The target was a bacterial Sel1 repeat family protein.

Target sequence: MNLSESEIMDLNSGLKALEDKHFARAAQLLSPLAEKGEPEAQHRMAVMYQNGLGIHRNETAAALWMKMSADQGYELAWHGMGFMFMEGEGVEKNAQEAIKWFTKGIDAGLIGSMTTLAMMYKEGNGVEKNPEEAERLLKLAGF

Starting binder sequence: MSYEEFEELLEEVKEEYPDLSEEEFKKAARKISYNLFTYIEETKESSREIYKEIAEEVIKLIK

Predicted complex (target, then binder):
């Protein structure tokens, strides 16, 4: 994906706005970039919809944007897809799909995917309780 | 952030919001974990104050 110089500036300004908690402005800058297919903007829009940051919370929109970002290989979106399938946020709850996506995040070194999957096994959340696998995942995360 | 620090955060949330049912608390814990590690990966920043801020925002979402 090739962004123009102004689009790159808009991306950086949108990310800065998020850091400053200017969420409505962040959505204004990032939404056109997400529509054009920029994967970081897609992930950020998904998170904003998940949490109602600068826009009305919308789990369906969040799942759509997260999936588009994840399909482009944006690694944090793999973790996001795992979470959404684990909770049934914007998608039908599906532990096997969640494990698939968390495994991609784990393979990329995402500590959050390791700890979240460990919580699934510890609680038996859509899977049979497996405290040994939970402990293995926590050790992998460095805990 | 160590796992011990994460567990301490969750215990503080449980003490601060005793009206949460056990299931509500578990759901909050999962969302807090997700939001927290997403934030850490996005910014490479972490602090006790940010952890608490994230936890408070999650509680607002479930209530």
């Amino acid at each position: 994906m090739n962004l123009s110089e102004s689009e790159i500036m808009d991306l950086n300004s949108g990310l800065k706005a998020l850091e400053d908690k200017h969420f409505a402005r962040a959505a204004q800058l990032l939404s056109p970039l997400a529509e054009k297919g920029e994967p970081e903007a897609q992930h950020r829009m998904a998170v904003m919809y998940q949490n109602g940051l600068g826009i009305h919370r919308n789990e369906t929109a969040a799942a759509l944007w997260m999936k588009m970002s994840a399909d482009q290989g944006y690694e944090l979106a793999w973790h996001g897809m795992g979470f959404m399938f684990m909770e049934g946020e914007g998608v039908e709850k599906n532990a096997q799909e969640a494990i698939k996506w968390f495994t991609k995040g784990i393979d990329a070194g995402l500590i959050g995917s390791m700890t979240t999957l460990a919580m699934m096994y510890k609680e038996g959340n859509g899977v049979e309780k497996n405290p040994e696998e939970a402990e293995r995942l926590l050790k992998l995360a460095g805990f | 952030m160590s796992y011990e620090e994460f567990e301490e955060l969750l215990e503080e949330v449980k003490e601060e919001y005793p009206d949460l049912s056990e299931e509500e608390f578990k759901k909050a814990a999962r969302k807090i974990s997700y939001n927290l590690f997403t934030y850490i990966e996005e910014t490479k920043e972490s602090s006790r104050e940010i952890y608490k801020e994230i936890a408070e925002e999650v509680i607002k979402l479930i209530k």

All structures and outcomes described here were computed by a model, and none was measured in an experiment.

## Design 1: position 41

With p.Glu41Asp, predicted binding deteriorated sharply relative to the starting binder. Glu41, in the binder's second helix, had rested against target Leu76 and Leu110. Aspartate, one methylene shorter, kept Leu110, reached Ile111 and hydrogen-bonded to the backbone of Ile111 and Gly112, but lost Leu76. Glutamate's reach may have mattered more than those new bonds. The starting binder remained the working design.

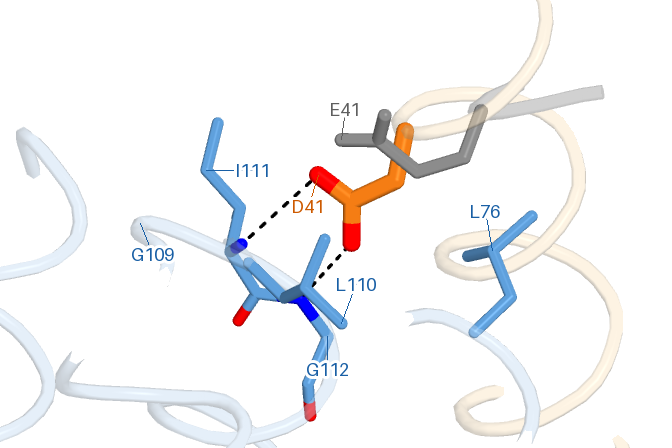
Binder swap p.Glu41Asp, with the old side chain in gray, the new one in orange and target residues, including Leu76, Leu110, Ile111 and Gly112, in blue. Dashes in these pictures mark polar contacts in a single prediction; the discussion ignores those that don't recur across predictions.

## Design 2: positions 38 and 61

The pair p.Thr38Gln/p.Leu61Phe was predicted to be highly detrimental to binding. In the binder's second helix, Gln38 only grazed the target, much as threonine had. In the third, Phe61 lay against target Arg57, whereas leucine had lain against Asn51. Binder Asn35 also lost its hydrogen bond to Asn51. Disturbance around that asparagine was a plausible cost, though neither swap could be blamed alone. Both were dropped.

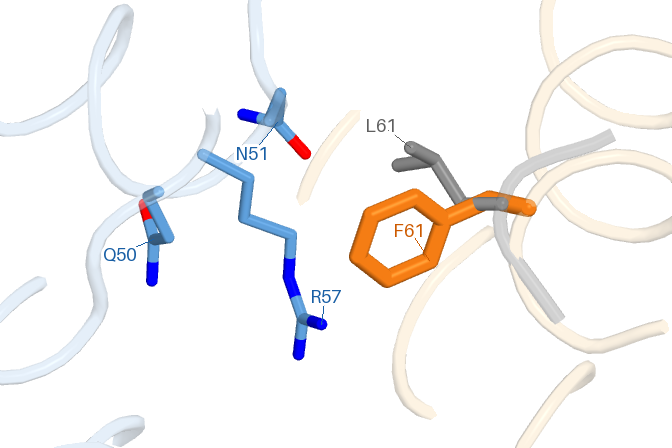
The p.Leu61Phe swap beside target Gln50, Asn51 and Arg57.

## Design 3: positions 37 and 38

By the model's reckoning, p.Phe37Arg/p.Thr38Ser bound far more weakly than the working design. Phe37, in the binder's second helix, had covered a largely nonpolar patch formed by target Ile111, Gly112, Thr115 and Phe143. Arginine retained Gly112 and hydrogen-bonded to Thr115 but gave up the rest, while Ser38 made no lasting contact. A charged group probably suited this patch poorly, although the serine may have contributed. Neither swap was kept.

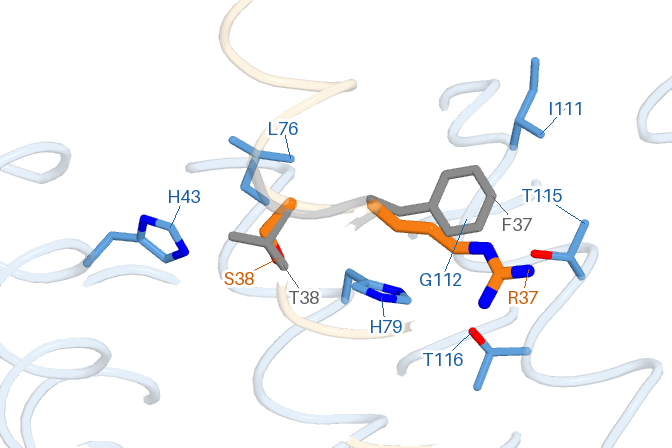
The p.Phe37Arg/p.Thr38Ser swaps near target His43, His79, Ile111, Gly112 and Thr115.

## Design 4: positions 33 and 61

Set against the working design, p.Ser33Lys/p.Leu61Arg came out stronger in predicted binding. Binder Arg61 replaced leucine's simple contact with target Asn51 by a hydrogen bond, and lay along target Arg57 despite their shared charge. Lys33, in the second helix, only brushed the target in this model, as serine had. Binder Phe37 also gained contact with target Leu76, His79 and Leu110. The credit could not be divided between the swaps, and both entered the working design.

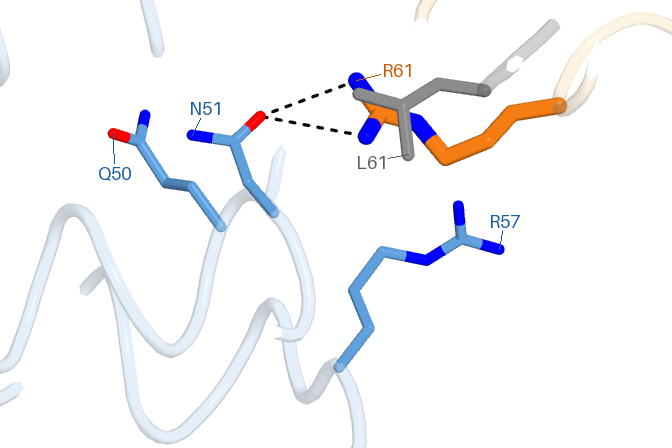
The p.Leu61Arg swap with target Gln50, Asn51 and Arg57.

## Design 5: position 31

On a first reading, p.Lys31Glu seemed to hurt predicted binding severely. Lys31, in the binder's second helix, had leaned on target Phe83 and formed a salt bridge with Glu89 in a target loop. With glutamate, the model could not place the binder reliably. Repulsion from Glu89 was a reasonable inference, and the swap was discarded.

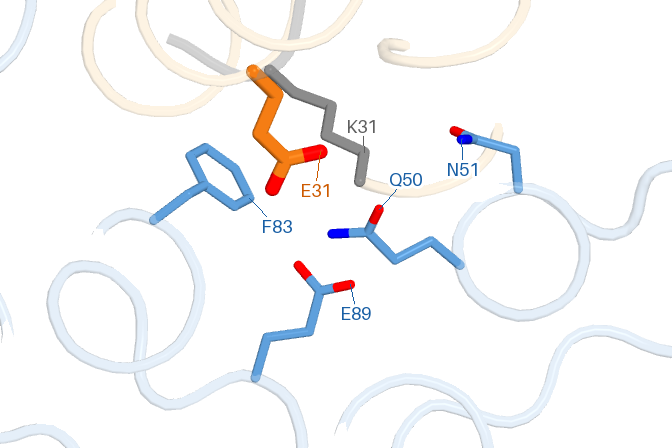
The p.Lys31Glu swap near target Phe83 and Glu89.

## Design 6: position 31

With p.Lys31Ala, predicted binding persisted essentially unchanged. Binder Ala31 could form no salt bridge to target Glu89 and scarcely reached Phe83, while binder Arg30 regained a contact with target Met86. Lysine's contacts thus appeared dispensable, suggesting that glutamate had done harm by adding a negative charge more than by removing a positive one. The working design kept lysine.

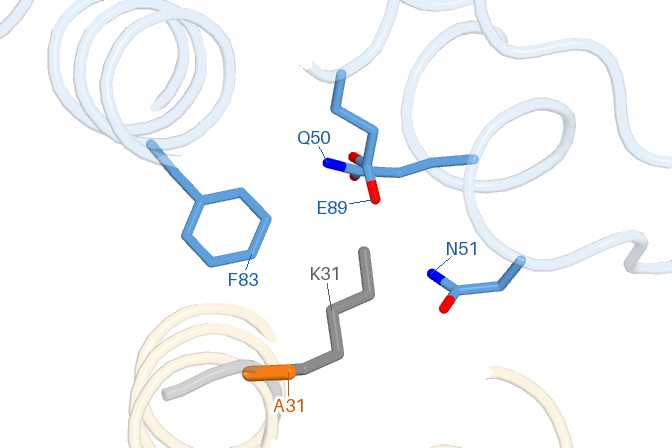
The p.Lys31Ala swap near target Phe83 and Glu89.

## Design 7: position 30

The p.Arg30Phe swap was predicted to be very damaging to binding. Arg30, in the binder's second helix, had lain against target Glu87 and formed a salt bridge with it. The phenylalanine variant yielded no trustworthy arrangement of the complex, so its contacts could not be read. An uncharged ring was presumably a poor partner for the carboxylate, and arginine stayed.

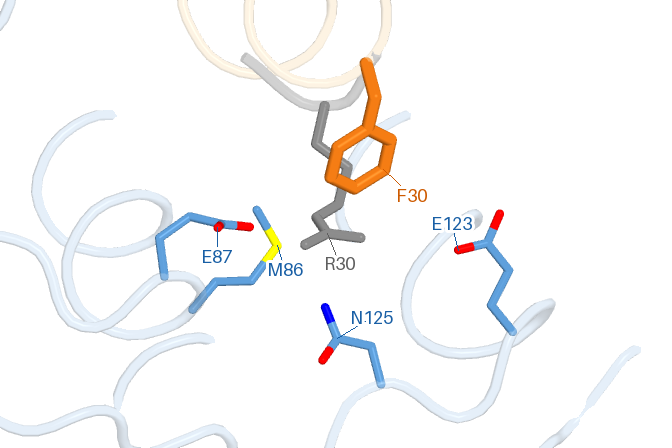
The p.Arg30Phe swap among target Met86, Glu87, Glu123 and Asn125.

## Design 8: position 31

The model judged the p.Lys31Arg variant a stronger binder than the working design. Binder Arg31 preserved both the contact with target Phe83 and the salt bridge to Glu89, and binder Arg61 gained a hydrogen bond to the backbone of target Gln50. The broad, flat guanidinium group may have engaged ring and carboxylate more effectively than lysine, which had done no better than alanine. Arg31 joined Lys33 and Arg61 in the working design.

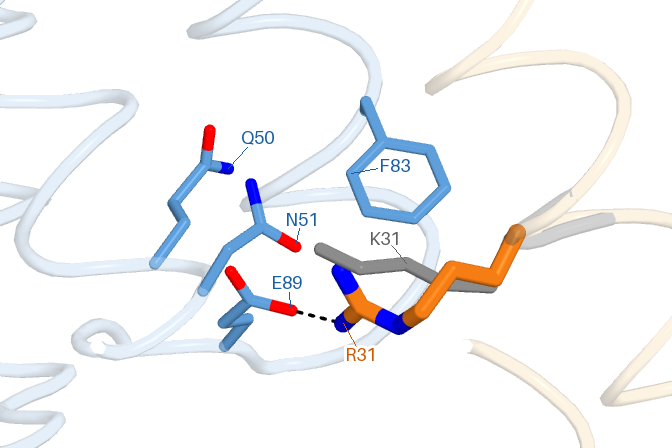
The p.Lys31Arg swap beside target Phe83 and Glu89.

## Design 9: position 41

Compared with the updated working design, p.Glu41Asp was much weaker in predicted binding. Binder Glu41 had touched target Leu76, whereas aspartate held no stable contact. Binder Phe37 also lost target Leu110, and binder Arg61 lost its hydrogen bond to Asn51. The shorter side chain again seemed unable to reach Leu76, and it was not adopted.

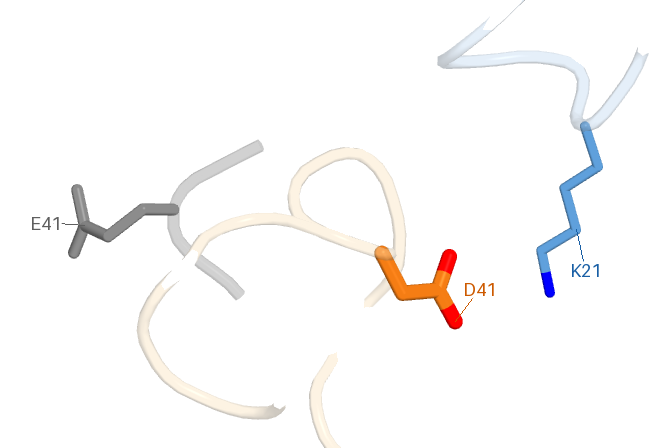
The p.Glu41Asp swap, with the old binder laid onto the new pose and target Lys21 drawn.

## Design 10: positions 3 and 30

Together, p.Tyr3Trp/p.Arg30Phe appeared to hurt modelled binding badly. Tyr3, in the binder's first helix, had rested on target Phe143, and Arg30 had paired with target Glu87. The altered binder could not be positioned with any certainty. Because Phe30 alone had produced a similar result, this design revealed little about tryptophan. Both swaps were set aside.

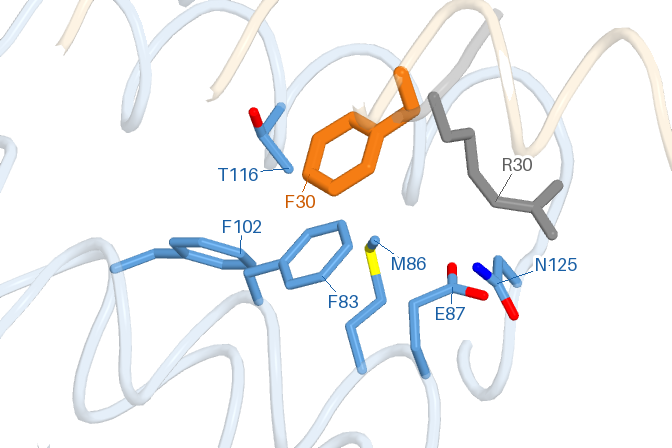
The p.Arg30Phe swap with target Phe83, Met86, Glu87 and Asn125.

## Design 11: positions 3 and 61

With p.Tyr3Trp/p.Arg61Ile, predicted binding declined. The larger ring of binder Trp3 kept target Phe143 and added Thr115 and Met119. Binder Ile61 still touched target Asn51 and Arg57, but its hydrocarbon side chain could not reproduce arginine's hydrogen bonds to Asn51 and the Gln50 backbone. Their loss may have outweighed the extra nonpolar contact, although neither swap was isolated. The working design stood.

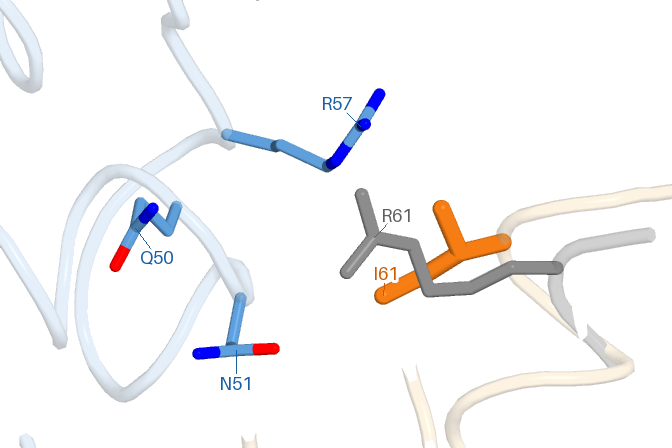
The p.Arg61Ile swap beside target Gln50, Asn51 and Arg57.

## Design 12: positions 24 and 41

The pair p.Glu24Gln/p.Glu41Asp was likely detrimental to binding, according to the model. Position 24, in the binder's second helix, had no persistent target contact with either residue. Asp41 once more lost target Leu76, while binder Lys26 and Arg30 picked up target Glu123. The setback was milder than with Asp41 alone, but the contacts did not establish why. Neither swap was carried forward.

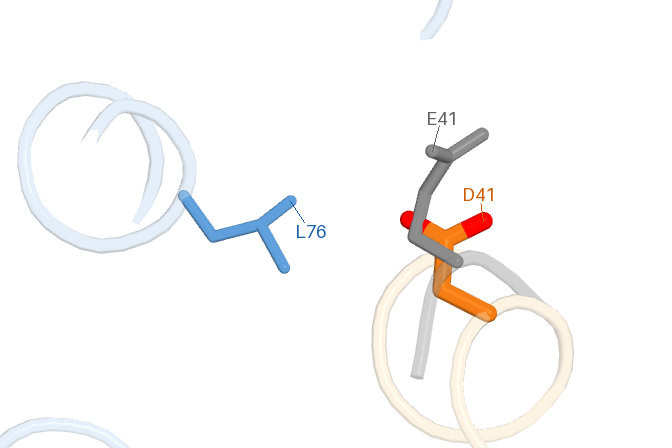
The p.Glu41Asp swap next to target Leu76.

## Design 13: position 33

By the model's estimate, p.Lys33Val bound more weakly than the working design. There, binder Lys33 lay across target Thr115 and Thr116 and hydrogen-bonded to Thr115. Valine touched Thr115 and Met119 without that bond, and binder Phe37 lost target Leu76, His79 and Leu110, the contacts it had gained in design 4. Lysine may therefore have helped seat the neighboring ring as well as supplying a polar tip. It was retained.

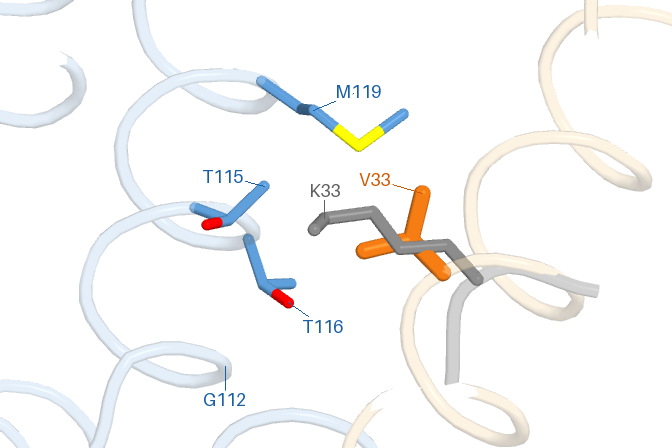
The p.Lys33Val swap near target Gly112, Thr115, Thr116 and Met119.

## Design 14: positions 41 and 61

Against the working design, p.Glu41Asp/p.Arg61Ile was far weaker in predicted binding. Binder Asp41 lost target Leu76, and Ile61 only skimmed target Asn51 and Arg57, without arginine's hydrogen bonds. Binder Glu42 also lost its salt bridge to target Arg44. Since Asp41 alone had caused a large drop, isoleucine's share was uncertain. Both swaps were rejected.

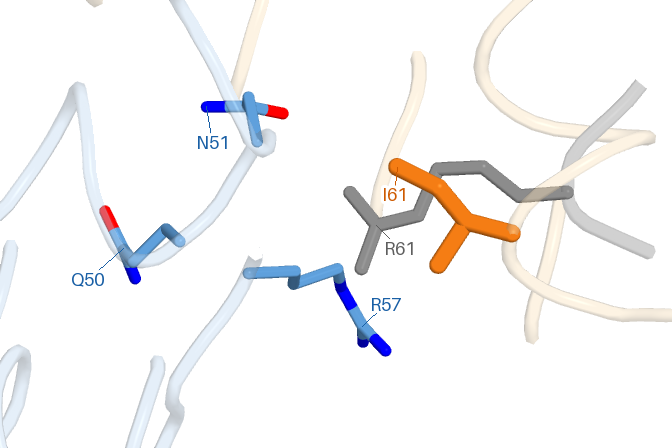
The p.Arg61Ile swap with target Gln50, Asn51 and Arg57.

## Design 15: position 34

The p.Tyr34His swap seemed to hurt predicted binding greatly. Tyr34, in the binder's second helix, had nestled against target Gln50, His79, Gly80 and Phe83 while hydrogen-bonding to Gln50. Histidine kept that bond and the Phe83 contact and added a hydrogen bond to His79, but lost the close fit against Gln50, His79 and Gly80. Filling this site apparently mattered more than extra polar bonding, and tyrosine stayed.

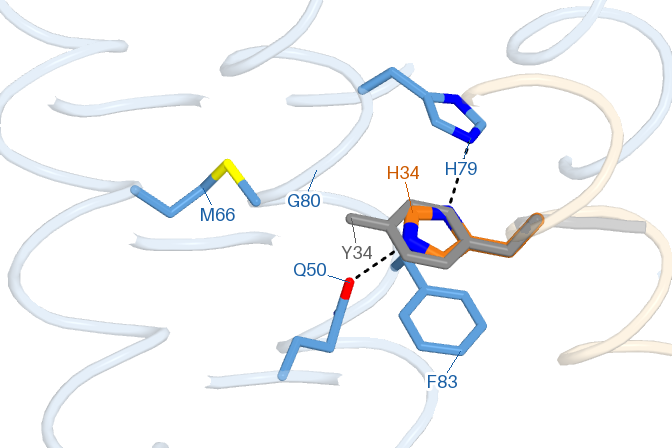
The p.Tyr34His swap among target Gln50, His79, Gly80 and Phe83.

## Design 16: position 30

With p.Arg30Lys, predicted binding deteriorated. Binder Lys30 still lay against target Glu87 and formed the salt bridge, so the contacts did not explain the decline. Arginine's greater reach and wider spread of hydrogen-bond donors may have suited that carboxylate better. The working design kept Arg30.

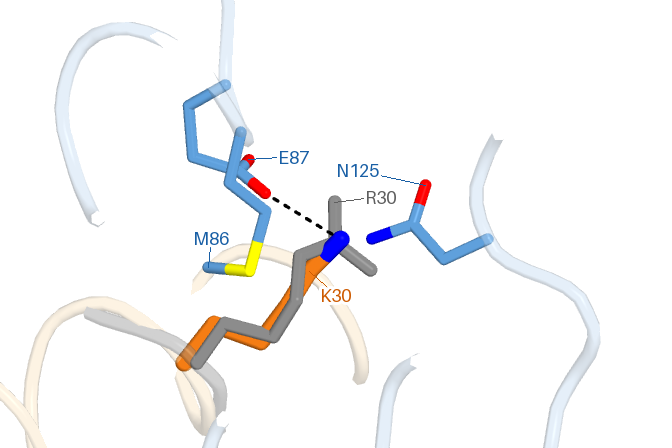
The p.Arg30Lys swap beside target Met86, Glu87 and Asn125.

## Design 17: position 57

The p.Glu57Asn swap was predicted to be roughly neutral for binding. Neither residue at this position in the binder's third helix engaged the target consistently, which probably explained why removing the charge mattered so little. The swap was not taken up.

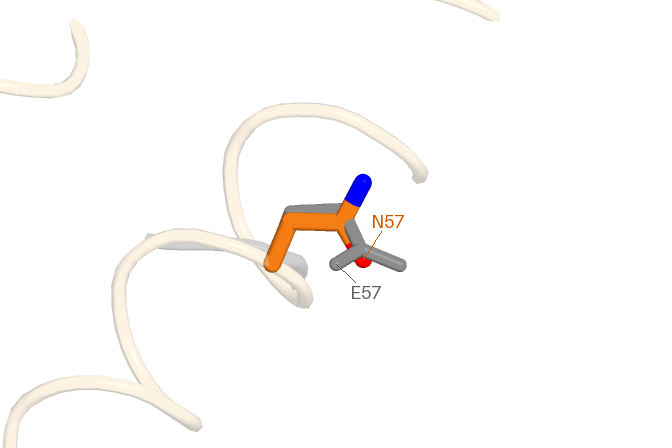
The p.Glu57Asn swap, with no target residue close enough to be drawn.

## Design 18: positions 34 and 42

The model rated p.Tyr34Thr/p.Glu42Asp a much weaker binder than the working design and found no dependable placement for it. Threonine removed the binder ring that had fitted among target Gln50, His79, Gly80 and Phe83. Aspartate shortened the second-helix side chain that had formed a salt bridge with target Arg44. Losing the ring was a plausible cause, given the histidine result, but the two effects were not separated. Both swaps were dropped.

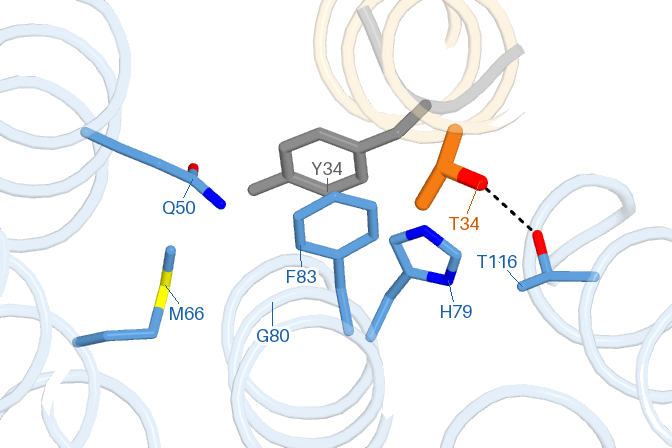
The p.Tyr34Thr swap among target Gln50, His79, Gly80 and Phe83.

## What the predictions favored

The best binder overall was design 8, carrying p.Lys31Arg/p.Ser33Lys/p.Leu61Arg. It was predicted to bind better than the starting binder, and its interface was modelled with confidence.

Final binder sequence: MSYEEFEELLEEVKEEYPDLSEEEFKKAARRIKYNLFTYIEETKESSREIYKEIAEEVIKRIK

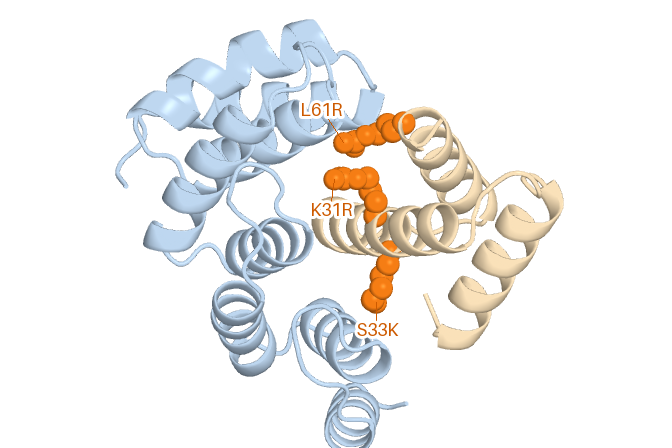
The whole final complex, with the target in pale blue, the binder in pale orange and the side chains that differ from the start as orange spheres.

The binder's second helix carried most of the interface. At its center, the predictions favored aromatic side chains: Tyr34 against target Gln50, His79, Gly80 and Phe83, and Phe37 against target Leu76, His79, Leu110 and Gly112, although Phe37 was only changed together with its neighbor. Around them, long side chains were preferred: arginine at 30 for target Glu87, arginine at 31 for Phe83 and Glu89, lysine at 33 for Thr115 and Thr116, and glutamate at 41 to reach Leu76.

In the third helix, the evidence leaned toward arginine at 61, hydrogen-bonded to target Gln50 and Asn51, though it came only from paired swaps. Binder Tyr3, Asn35, Glu42 and Glu53 completed the interface with target Phe143, Asn51, Arg44 and Lys21, respectively, but none was tested alone.

The predictions argued most strongly against a negative charge at binder position 31, phenylalanine at 30, a smaller side chain at 34 and aspartate at 41. They also disfavored lysine at 30 and valine at 33. On this target, keeping a charge or adding a hydrogen bond did not appear to make up for a side chain that no longer reached or filled its site.